Tuning an antibody against a Microbacteriaceae Fe-S oxidoreductase

This site on an Fe-S oxidoreductase from Microbacteriaceae poses a mixed chemical problem. An N-terminal loop lies beside a set of strands, placing greasy side chains among charged ones and exposed backbone. An antibody has to cover the nonpolar surface without leaving buried polar groups short of partners.

Target sequence: MRLGTRWAFGSVPPVSVPAEMRERIAAAETAFTGDGANRHWTLTWLEGRPIAELDDGTVVRDTIVDAHDADEDW

Starting antibody Fv: VH: EVQLVQSGAEVKKPGSSVKVSCKASGGFSSHDYISWVRQAPGQGLEWMGAIFLIYGTANYAQKFQGRVTITADESTSTAYMELSSLRSEDTAVYYCARNNDMFGEADYWGQGTLVTVSS VL: NFMLTQPHSVSESPGKTVTISCTRSSGSIGSDEVQWYQQRPGSAPTTVIYEDSNRASGVPDRFSGSIDSSSNSASLTISGLKTEDEADYYCQSSDIEKQVAIFGGGTKLTVL

Predicted structure:
């Protein structure tokens, strides 16, 4: 059973990725200093909030919160 | 190579609880999640819930919310599913299933555990 | 959540082609990825198709998956049917936002 969405670094995110996340994902890719050729994004949902994680540990949320997910209002 | 080995068959009375175990011989990783799926005799597959090891949280199908608890013990690489207030319609084979990288191309399934609820 | 509806049974002769449908009741079939599982009697299910159309490792290329937006459905197509293909087949999708998995009712394939 698959409970998330995955796509390649530099590819257009699938339609299931929230629109408000797309600019932040693009910005994170622009800021990425490594080789993206074999990297993938993963979208999951925690407590109703979307989390996109690049396989190097970079995290993008529906709010600008660097590496934190312990927040009452997110 | 990952193998999922489940605990043995159980016979239970209505109103009791059952706890089925699922051991991963190759261990767990933080990006794994473990689902529990049941199948009543002659019926289809029914997803019960899953635990996400990266977050340490479980999600449940609405039908089972309040009766099912899914946990994991990383030190023993074992997941558990406990179903309470058993009824005869809970008679089923209970499977655990694992996805190794959250998005692996195949799930790995345990052998199944028959739980029989009889009066 | 949405439902996935499959035919209860299909049958076809060896060497022929069969298609098993999976219709989603609400929301778009394209919003959430579709998997297909094969289950032989007395065995756990195994993955045949993941992400709508990708074959799992070791699955013959006569198995294919597809999506049809106009009928809001997914399809598993098996060409060159063999007797070993006789099994139950389940489609599965997820409500990703709610983090729940949803199975179709299953289809018994008989190869005569």
């Amino acid at each position: 059973m698959r409970l998330g969405t995955r796509w390649a670094f530099g590819s257009v995110p699938p339609v299931s990725v929230p629109a408000e996340m797309r600019e932040r994902i693009a910005a994170a890719e622009t800021a990425f200093t490594g080789d993206g050729a074999n990297r993938h994004w993963t979208l999951t949902w925690l407590e109703g909030r979307p989390i996109a994680e690049l396989d190097d540990g970079t995290v993008v949320r529906d709010t600008i919160v660097d590496a934190h997910d312990a927040d009452e209002d997110w | 190579e990952v193998q999922l080995v489940q605990s043995g068959a159980e016979v239970k009375k209505p109103g009791s609880s059952v706890k089925v175990s699922c051991k991963a011989s190759g261990g767990f990783s933080s990006h794994d999640y473990i689902s529990w799926v049941r199948q009543a005799p002659g019926q289809g597959l029914e997803w019960m819930g899953a635990i996400f090891l990266i977050y340490g949280t479980a999600n449940y199908a609405q039908k089972f919310q309040g009766r099912v608890t899914i946990t994991a013990d990383e030190s023993t690489s074992t997941a558990y599913m406990e179903l309470s207030s058993l009824r005869s319609e809970d008679t089923a084979v209970y499977y655990c299933a694992r996805n190794n990288d959250m998005f692996g191309e195949a799930d790995y399934w345990g052998q199944g555990t028959l739980v029989t609820v009889s009066s | 959540n949405f439902m996935l509806t499959q035919p209860h049974s299909v049958s076809e002769s060896p060497g022929k082609t069969v298609t098993i449908s999976c219709t989603r009741s609400s929301g778009s079939i394209g919003s959430d990825e579709v998997q297909w599982y094969q289950q032989r009697p007395g065995s756990a299910p195994t993955t045949v198709i993941y992400e709508d159309s990708n074959r799992a490792s070791g699955v013959p290329d006569r198995f294919s998956g597809s999506i049809d937006s106009s009928s809001n459905s997914a399809s598993l197509t098996i060409s060159g049917l063999k007797t070993e293909d006789e099994a139950d087949y389940y489609c599965q999708s997820s409500d990703i936002e709610k983090q729940v998995a949803i199975f179709g009712g299953g289809t018994k394939l008989t190869v005569l």

All structures and outcomes here were computed rather than measured, so every statement about binding is a prediction. Numbering is sequential along each chain. Each candidate was made from, and compared with, the best design so far, called the template.

1. Heavy-chain F103V was paired with light-chain A101W. The phenylalanine had lain against target Arg2, Gly4, Thr5, Arg6 and Thr42, and the alanine against target Met1. The pair was predicted to bind more weakly. No reliable pose emerged; crowding around Met1 by tryptophan was plausible, but neither change was isolated.

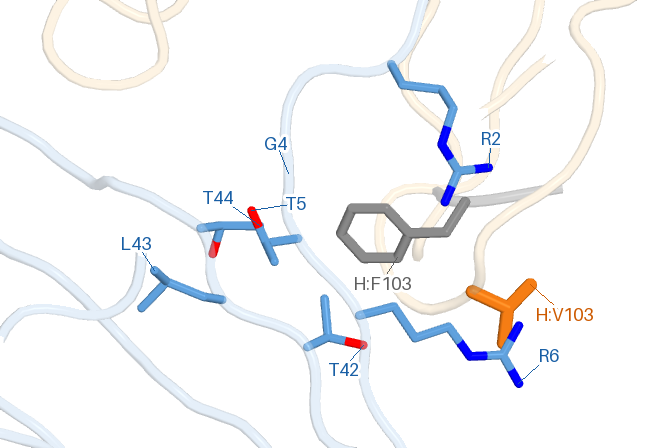
Heavy-chain F103V overlaid on the template's pose near target Arg2, Arg6 and Thr42, with the old side chain gray, the new one orange and target residues blue. In every panel, a dashed line is a polar contact in that particular model; some don't hold up in repeat predictions, and the text doesn't count them.

2. Heavy-chain D107E lengthened an aspartate that touched target Met1 and hydrogen-bonded to its backbone. Predicted binding was about the same, and the template stayed. Glutamate kept both interactions, suggesting that either acid fitted, although two backbone hydrogen bonds to target Arg2 disappeared elsewhere.

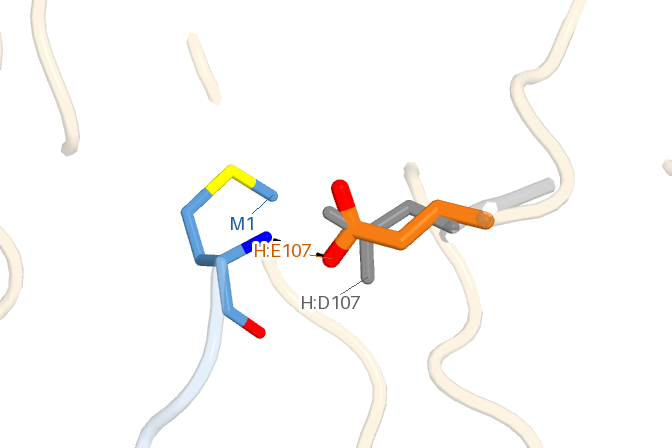
Heavy-chain D107E beside target Met1, with the template overlaid on the new pose.

3. Heavy-chain Y55F removed the hydroxyl from a tyrosine that hydrogen-bonded to target Thr44 and touched Leu46, while light-chain E97D shortened a glutamate resting on target Trp45. The calculation disfavored this candidate. Its placement was too uncertain to show which change was responsible.

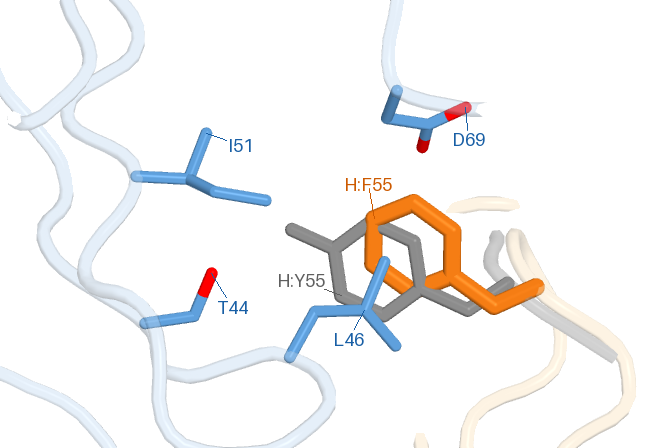
Heavy-chain Y55F overlaid on the template's pose near target Thr44, Leu46 and Ile51.

4. Heavy-chain Y33N and Y55D replaced two tyrosines with small polar residues. The first had covered target Met1 and Leu3, and the second had met Thr44 and Leu46. Together they were predicted to weaken binding. Lost nonpolar contact was a reasonable guess, with no dependable structure to check it against.

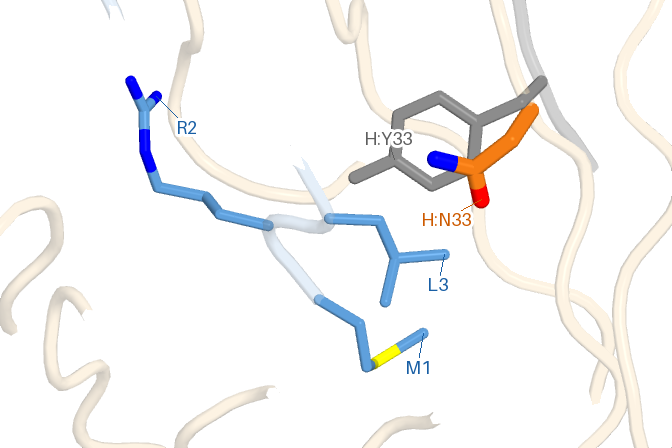
Heavy-chain Y33N overlaid on the template's pose near target Met1, Arg2 and Leu3.

5. Light-chain S94A and Q99Y altered residues that hydrogen-bonded to the target backbone at Arg2 and Leu3, respectively; the glutamine also touched target Trp45. The candidate was predicted to bind worse and could not be placed with confidence. Lost hydrogen bonds or the tyrosine's bulk might have contributed.

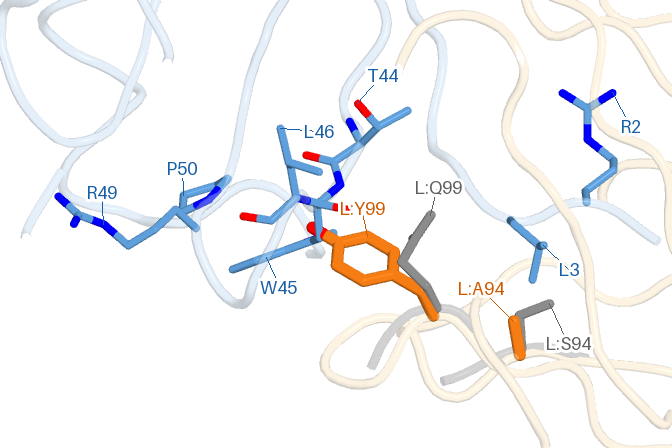
Light-chain Q99Y and S94A overlaid on the template's pose near target Arg2, Leu3 and Trp45.

6. Light-chain S94D put an acid in place of the serine bonded to target Arg2's backbone. The calculation showed no clear preference, so serine stayed. Aspartate made the same hydrogen bond, which may explain why it was tolerated.

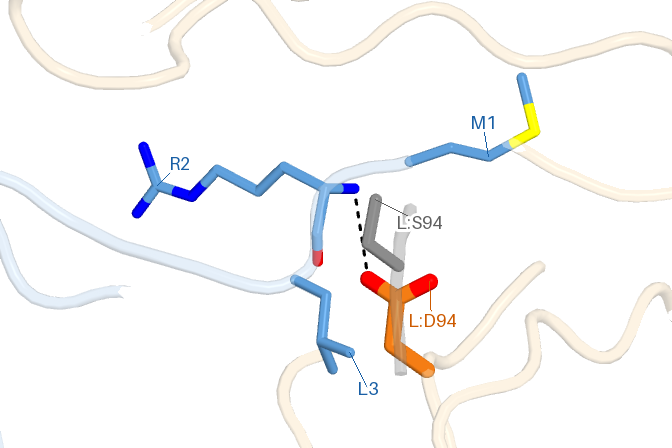
Light-chain S94D beside target Met1, Arg2 and Leu3.

7. Heavy-chain F103N removed the ring lying across the target's N-terminal stretch and Thr42. Predicted binding hardly moved, and the template was retained. Asparagine only grazed target Arg6, while heavy-chain Met102 gained contact with target Asp55. Despite its many neighbors, the ring appeared dispensable.

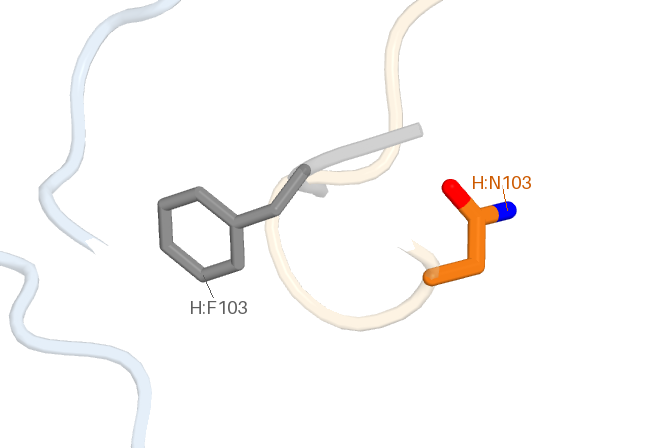
Heavy-chain F103N, with the template overlaid on the new pose.

8. Light-chain E97V exchanged the glutamate on target Trp45 for a small hydrophobic residue. It was predicted to bind about equally well and was not adopted. Valine still touched Trp45 and also reached target Gly48, suggesting that this contact needed no negative charge.

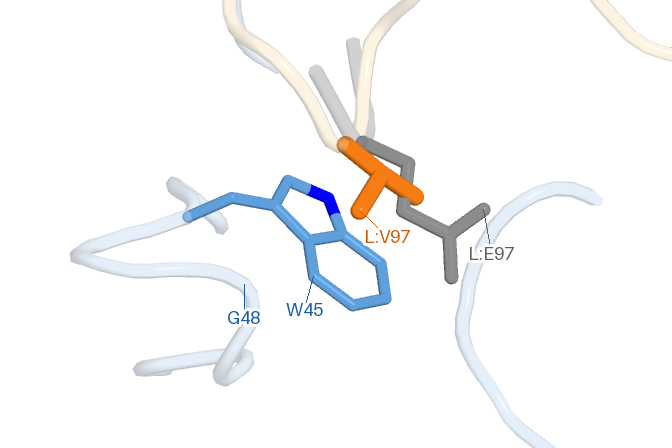
Light-chain E97V beside target Trp45 and Gly48.

9. Heavy-chain F103H and D107W changed the ring beside target Arg2 and the aspartate bonded to target Met1. The combination was predicted to diminish binding and gave no trustworthy pose. Since heavy-chain position 103 had tolerated asparagine, suspicion fell on the bulky tryptophan, though it was not tested alone.

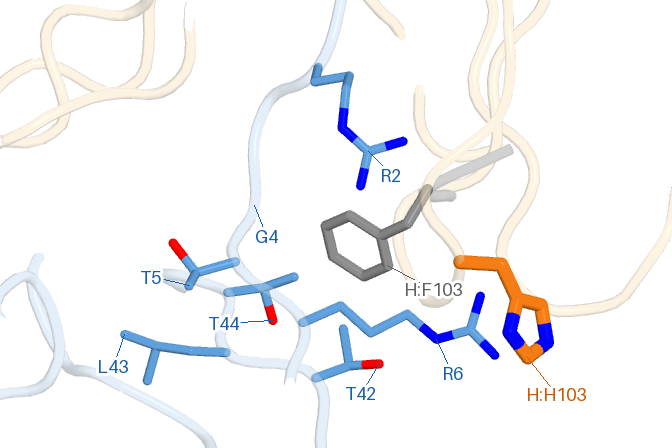
Heavy-chain F103H overlaid on the template's pose near target Arg2, Arg6 and Thr42.

10. Heavy-chain D101L replaced a CDR-H3 aspartate that formed a salt bridge with target Arg6. This candidate was predicted to bind far more tightly and became the template. Leucine lay against target Thr44 and made a backbone hydrogen bond to Thr42, while heavy-chain Asn100 gained one to target Arg2. A nonpolar side chain probably suited threonine's methyl group and cost less to remove from water, letting the loop settle against the strand.

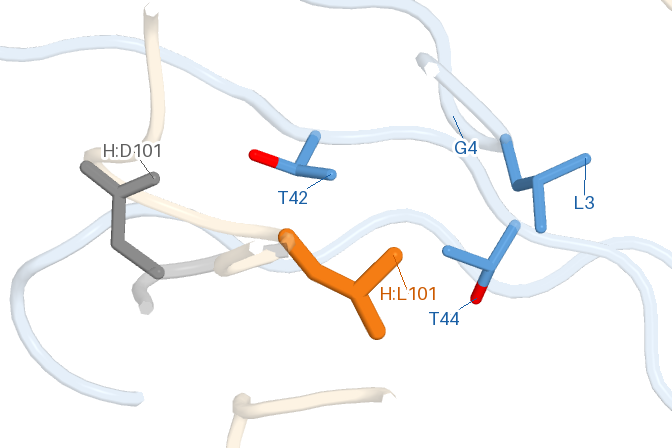
Heavy-chain D101L near target Leu3, Thr42 and Thr44, with the previous template overlaid on the new pose.

11. Heavy-chain Y55W enlarged the tyrosine that hydrogen-bonded to target Thr44 and now touched both Leu46 and Ile51. Predicted binding was essentially unchanged, so tyrosine remained. Tryptophan contacted all three without the hydrogen bond, implying that broad aromatic coverage could serve as well.

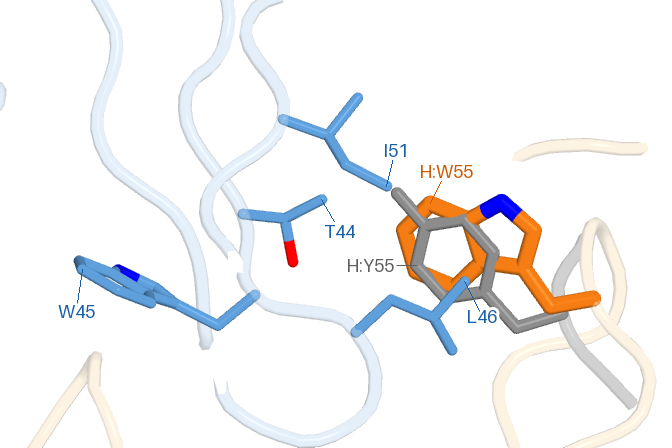
Heavy-chain Y55W beside target Thr44, Leu46 and Ile51.

12. Light-chain E33L replaced a glutamate that only brushed target Gly4, Thr5 and Arg6. The calculation strongly disfavored it. Leucine barely reached Arg6, and light-chain contacts with target Leu3 and Trp45 were lost elsewhere. The direct contacts hardly explained so large an effect; the acid may have helped balance the target's nearby arginines.

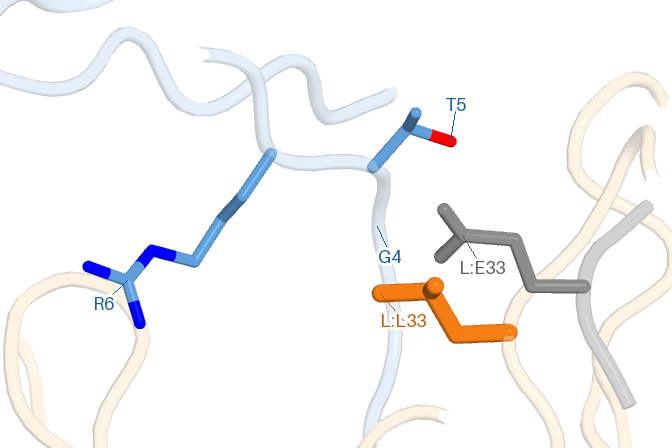
Light-chain E33L beside target Gly4, Thr5 and Arg6.

13. Heavy-chain D107Y substituted a ring for the aspartate holding target Met1's backbone. It was predicted to weaken binding. Tyrosine touched Met1 and Arg2 but lacked that hydrogen bond. Given the tolerance of glutamate, this position seemed to prefer an acid, perhaps because the target's amino terminus can carry a positive charge.

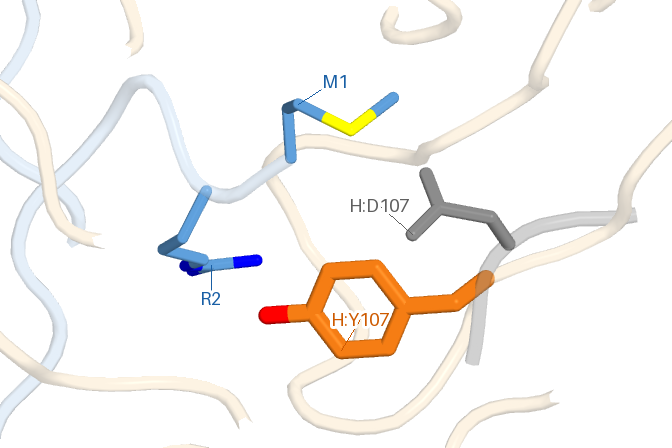
Heavy-chain D107Y beside target Met1 and Arg2.

14. Heavy-chain F103K came with light-chain E97Y. By now the phenylalanine rested on target Asp55, while the glutamate still met target Trp45. The pair was predicted to boost binding and was carried forward. Lysine made a backbone hydrogen bond to target Arg2, and tyrosine kept the Trp45 contact. Either that bond or aromatic packing could have helped, but their shares were not separated.

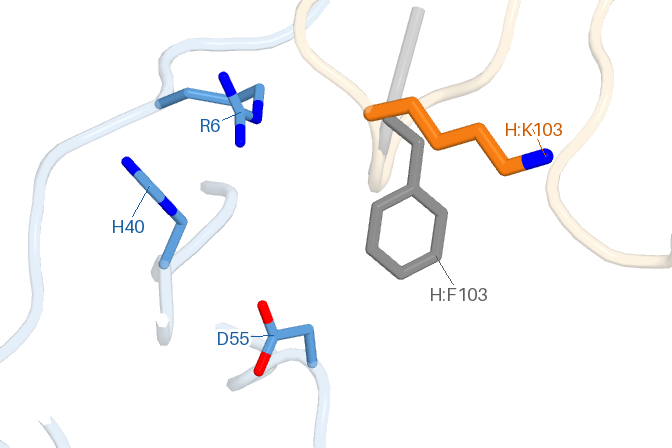
Heavy-chain F103K near target Arg6, His40 and Asp55.

15. Heavy-chain H31Y and F52Y changed a histidine hydrogen-bonded to target Glu53 and a phenylalanine nestled against target Leu3. The result was predicted to bind far worse. Heavy-chain Tyr31 preserved the Glu53 interactions, whereas Tyr52 traded Leu3 packing for a bond to its backbone and contact with target Thr44. Disturbing the nonpolar fit around Leu3 may have been costly, though either change could have contributed.

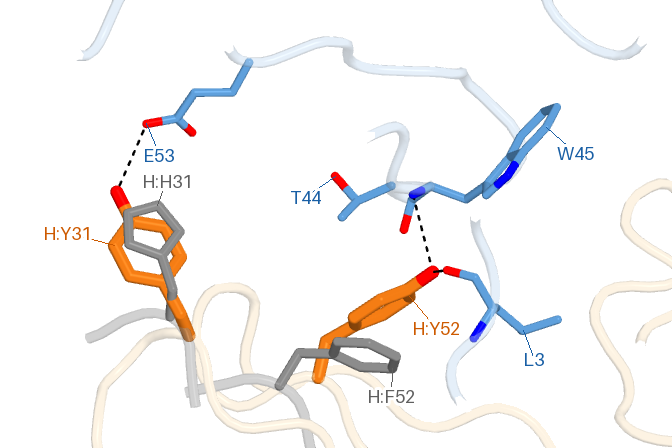
Heavy-chain F52Y and H31Y near target Leu3, Thr44 and Glu53.

16. Heavy-chain Y33I was combined with light-chain I96V. The tyrosine had touched target Leu3 and bonded to the backbone of Met1 and Leu3; the light-chain isoleucine had touched target Ser16. This candidate was predicted to bind better and became the template. Heavy-chain Ile33 met target Arg2 and Leu3, light-chain Val96 met Leu3 and Gly4, and heavy-chain Ser35 and Asn99 gained contact with Met1. Together, the smaller side chains may have seated the target's tail more snugly despite the lost hydrogen bonds.

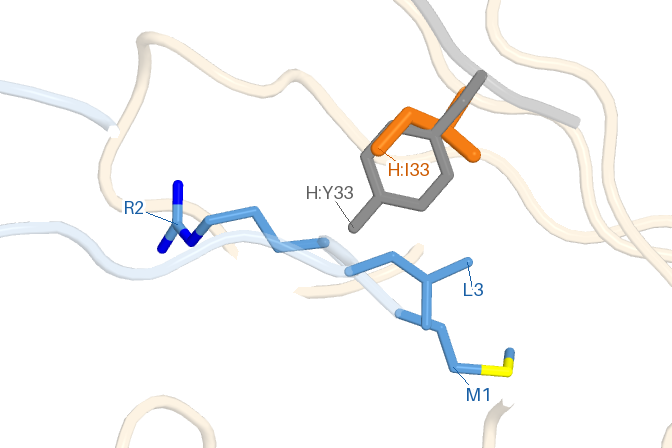
Heavy-chain Y33I beside target Met1, Arg2 and Leu3.

17. Heavy-chain Y55G removed the side chain covering target Thr44, Leu46 and Ile51, while light-chain V96L enlarged the one on target Leu3 and Gly4. The pair was predicted to bind more weakly, so the template stood. Leucine added contacts with target Leu43 and Trp45, but glycine made no lasting contact. Losing the aromatic cover probably outweighed any gain.

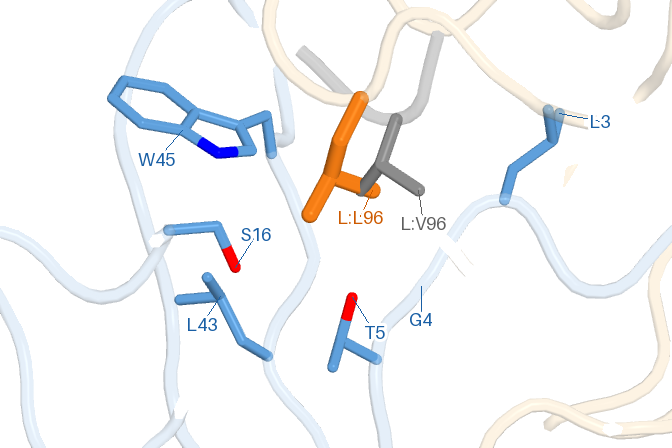
Light-chain V96L near target Leu3, Gly4, Leu43 and Trp45.

The best design overall was candidate 16, predicted to bind far more tightly than the start. It carried heavy-chain Y33I, D101L and F103K with light-chain I96V and E97Y.

Final sequence: VH: EVQLVQSGAEVKKPGSSVKVSCKASGGFSSHDIISWVRQAPGQGLEWMGAIFLIYGTANYAQKFQGRVTITADESTSTAYMELSSLRSEDTAVYYCARNNLMKGEADYWGQGTLVTVSS VL: NFMLTQPHSVSESPGKTVTISCTRSSGSIGSDEVQWYQQRPGSAPTTVIYEDSNRASGVPDRFSGSIDSSSNSASLTISGLKTEDEADYYCQSSDVYKQVAIFGGGTKLTVL

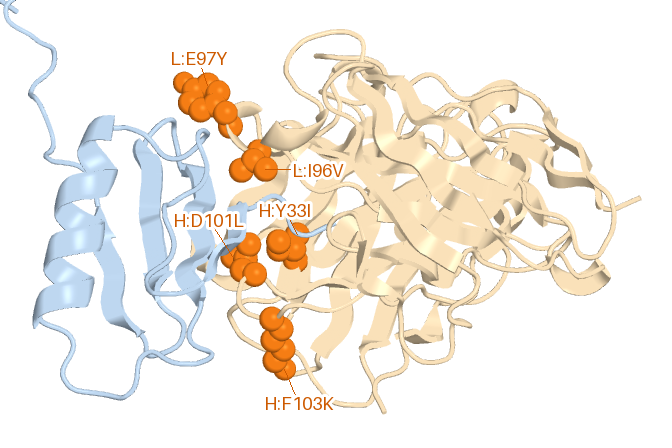
The final complex, with the target pale blue, the antibody pale orange and side chains that differ from the start as orange spheres.

The predictions favored a binder that enclosed the target's first three residues between its chains. Target Met1 sat among heavy-chain Val37 and Trp109 and light-chain Ala101 and Phe103, with an acid at heavy-chain 107 holding its backbone. Target Arg2 paired with light-chain Glu33 and Glu51 and with the CDR-H3 backbone. Target Leu3 had nonpolar neighbors in heavy-chain Ile33 and Phe52 and light-chain Val96.

Along the target's strands, the calculation favored leucine at heavy-chain 101, the clearest single gain, and a large aromatic, tyrosine or tryptophan, at heavy-chain 55. Heavy-chain 103 and light-chain 97 accepted varied chemistry. The clearest changes to avoid were replacing the acid at light-chain 33 with a hydrophobic residue, or the one at heavy-chain 107 with a ring. Paired changes also cautioned against crowding target Met1, shrinking heavy-chain Tyr55, or putting tyrosines at both heavy-chain 31 and 52.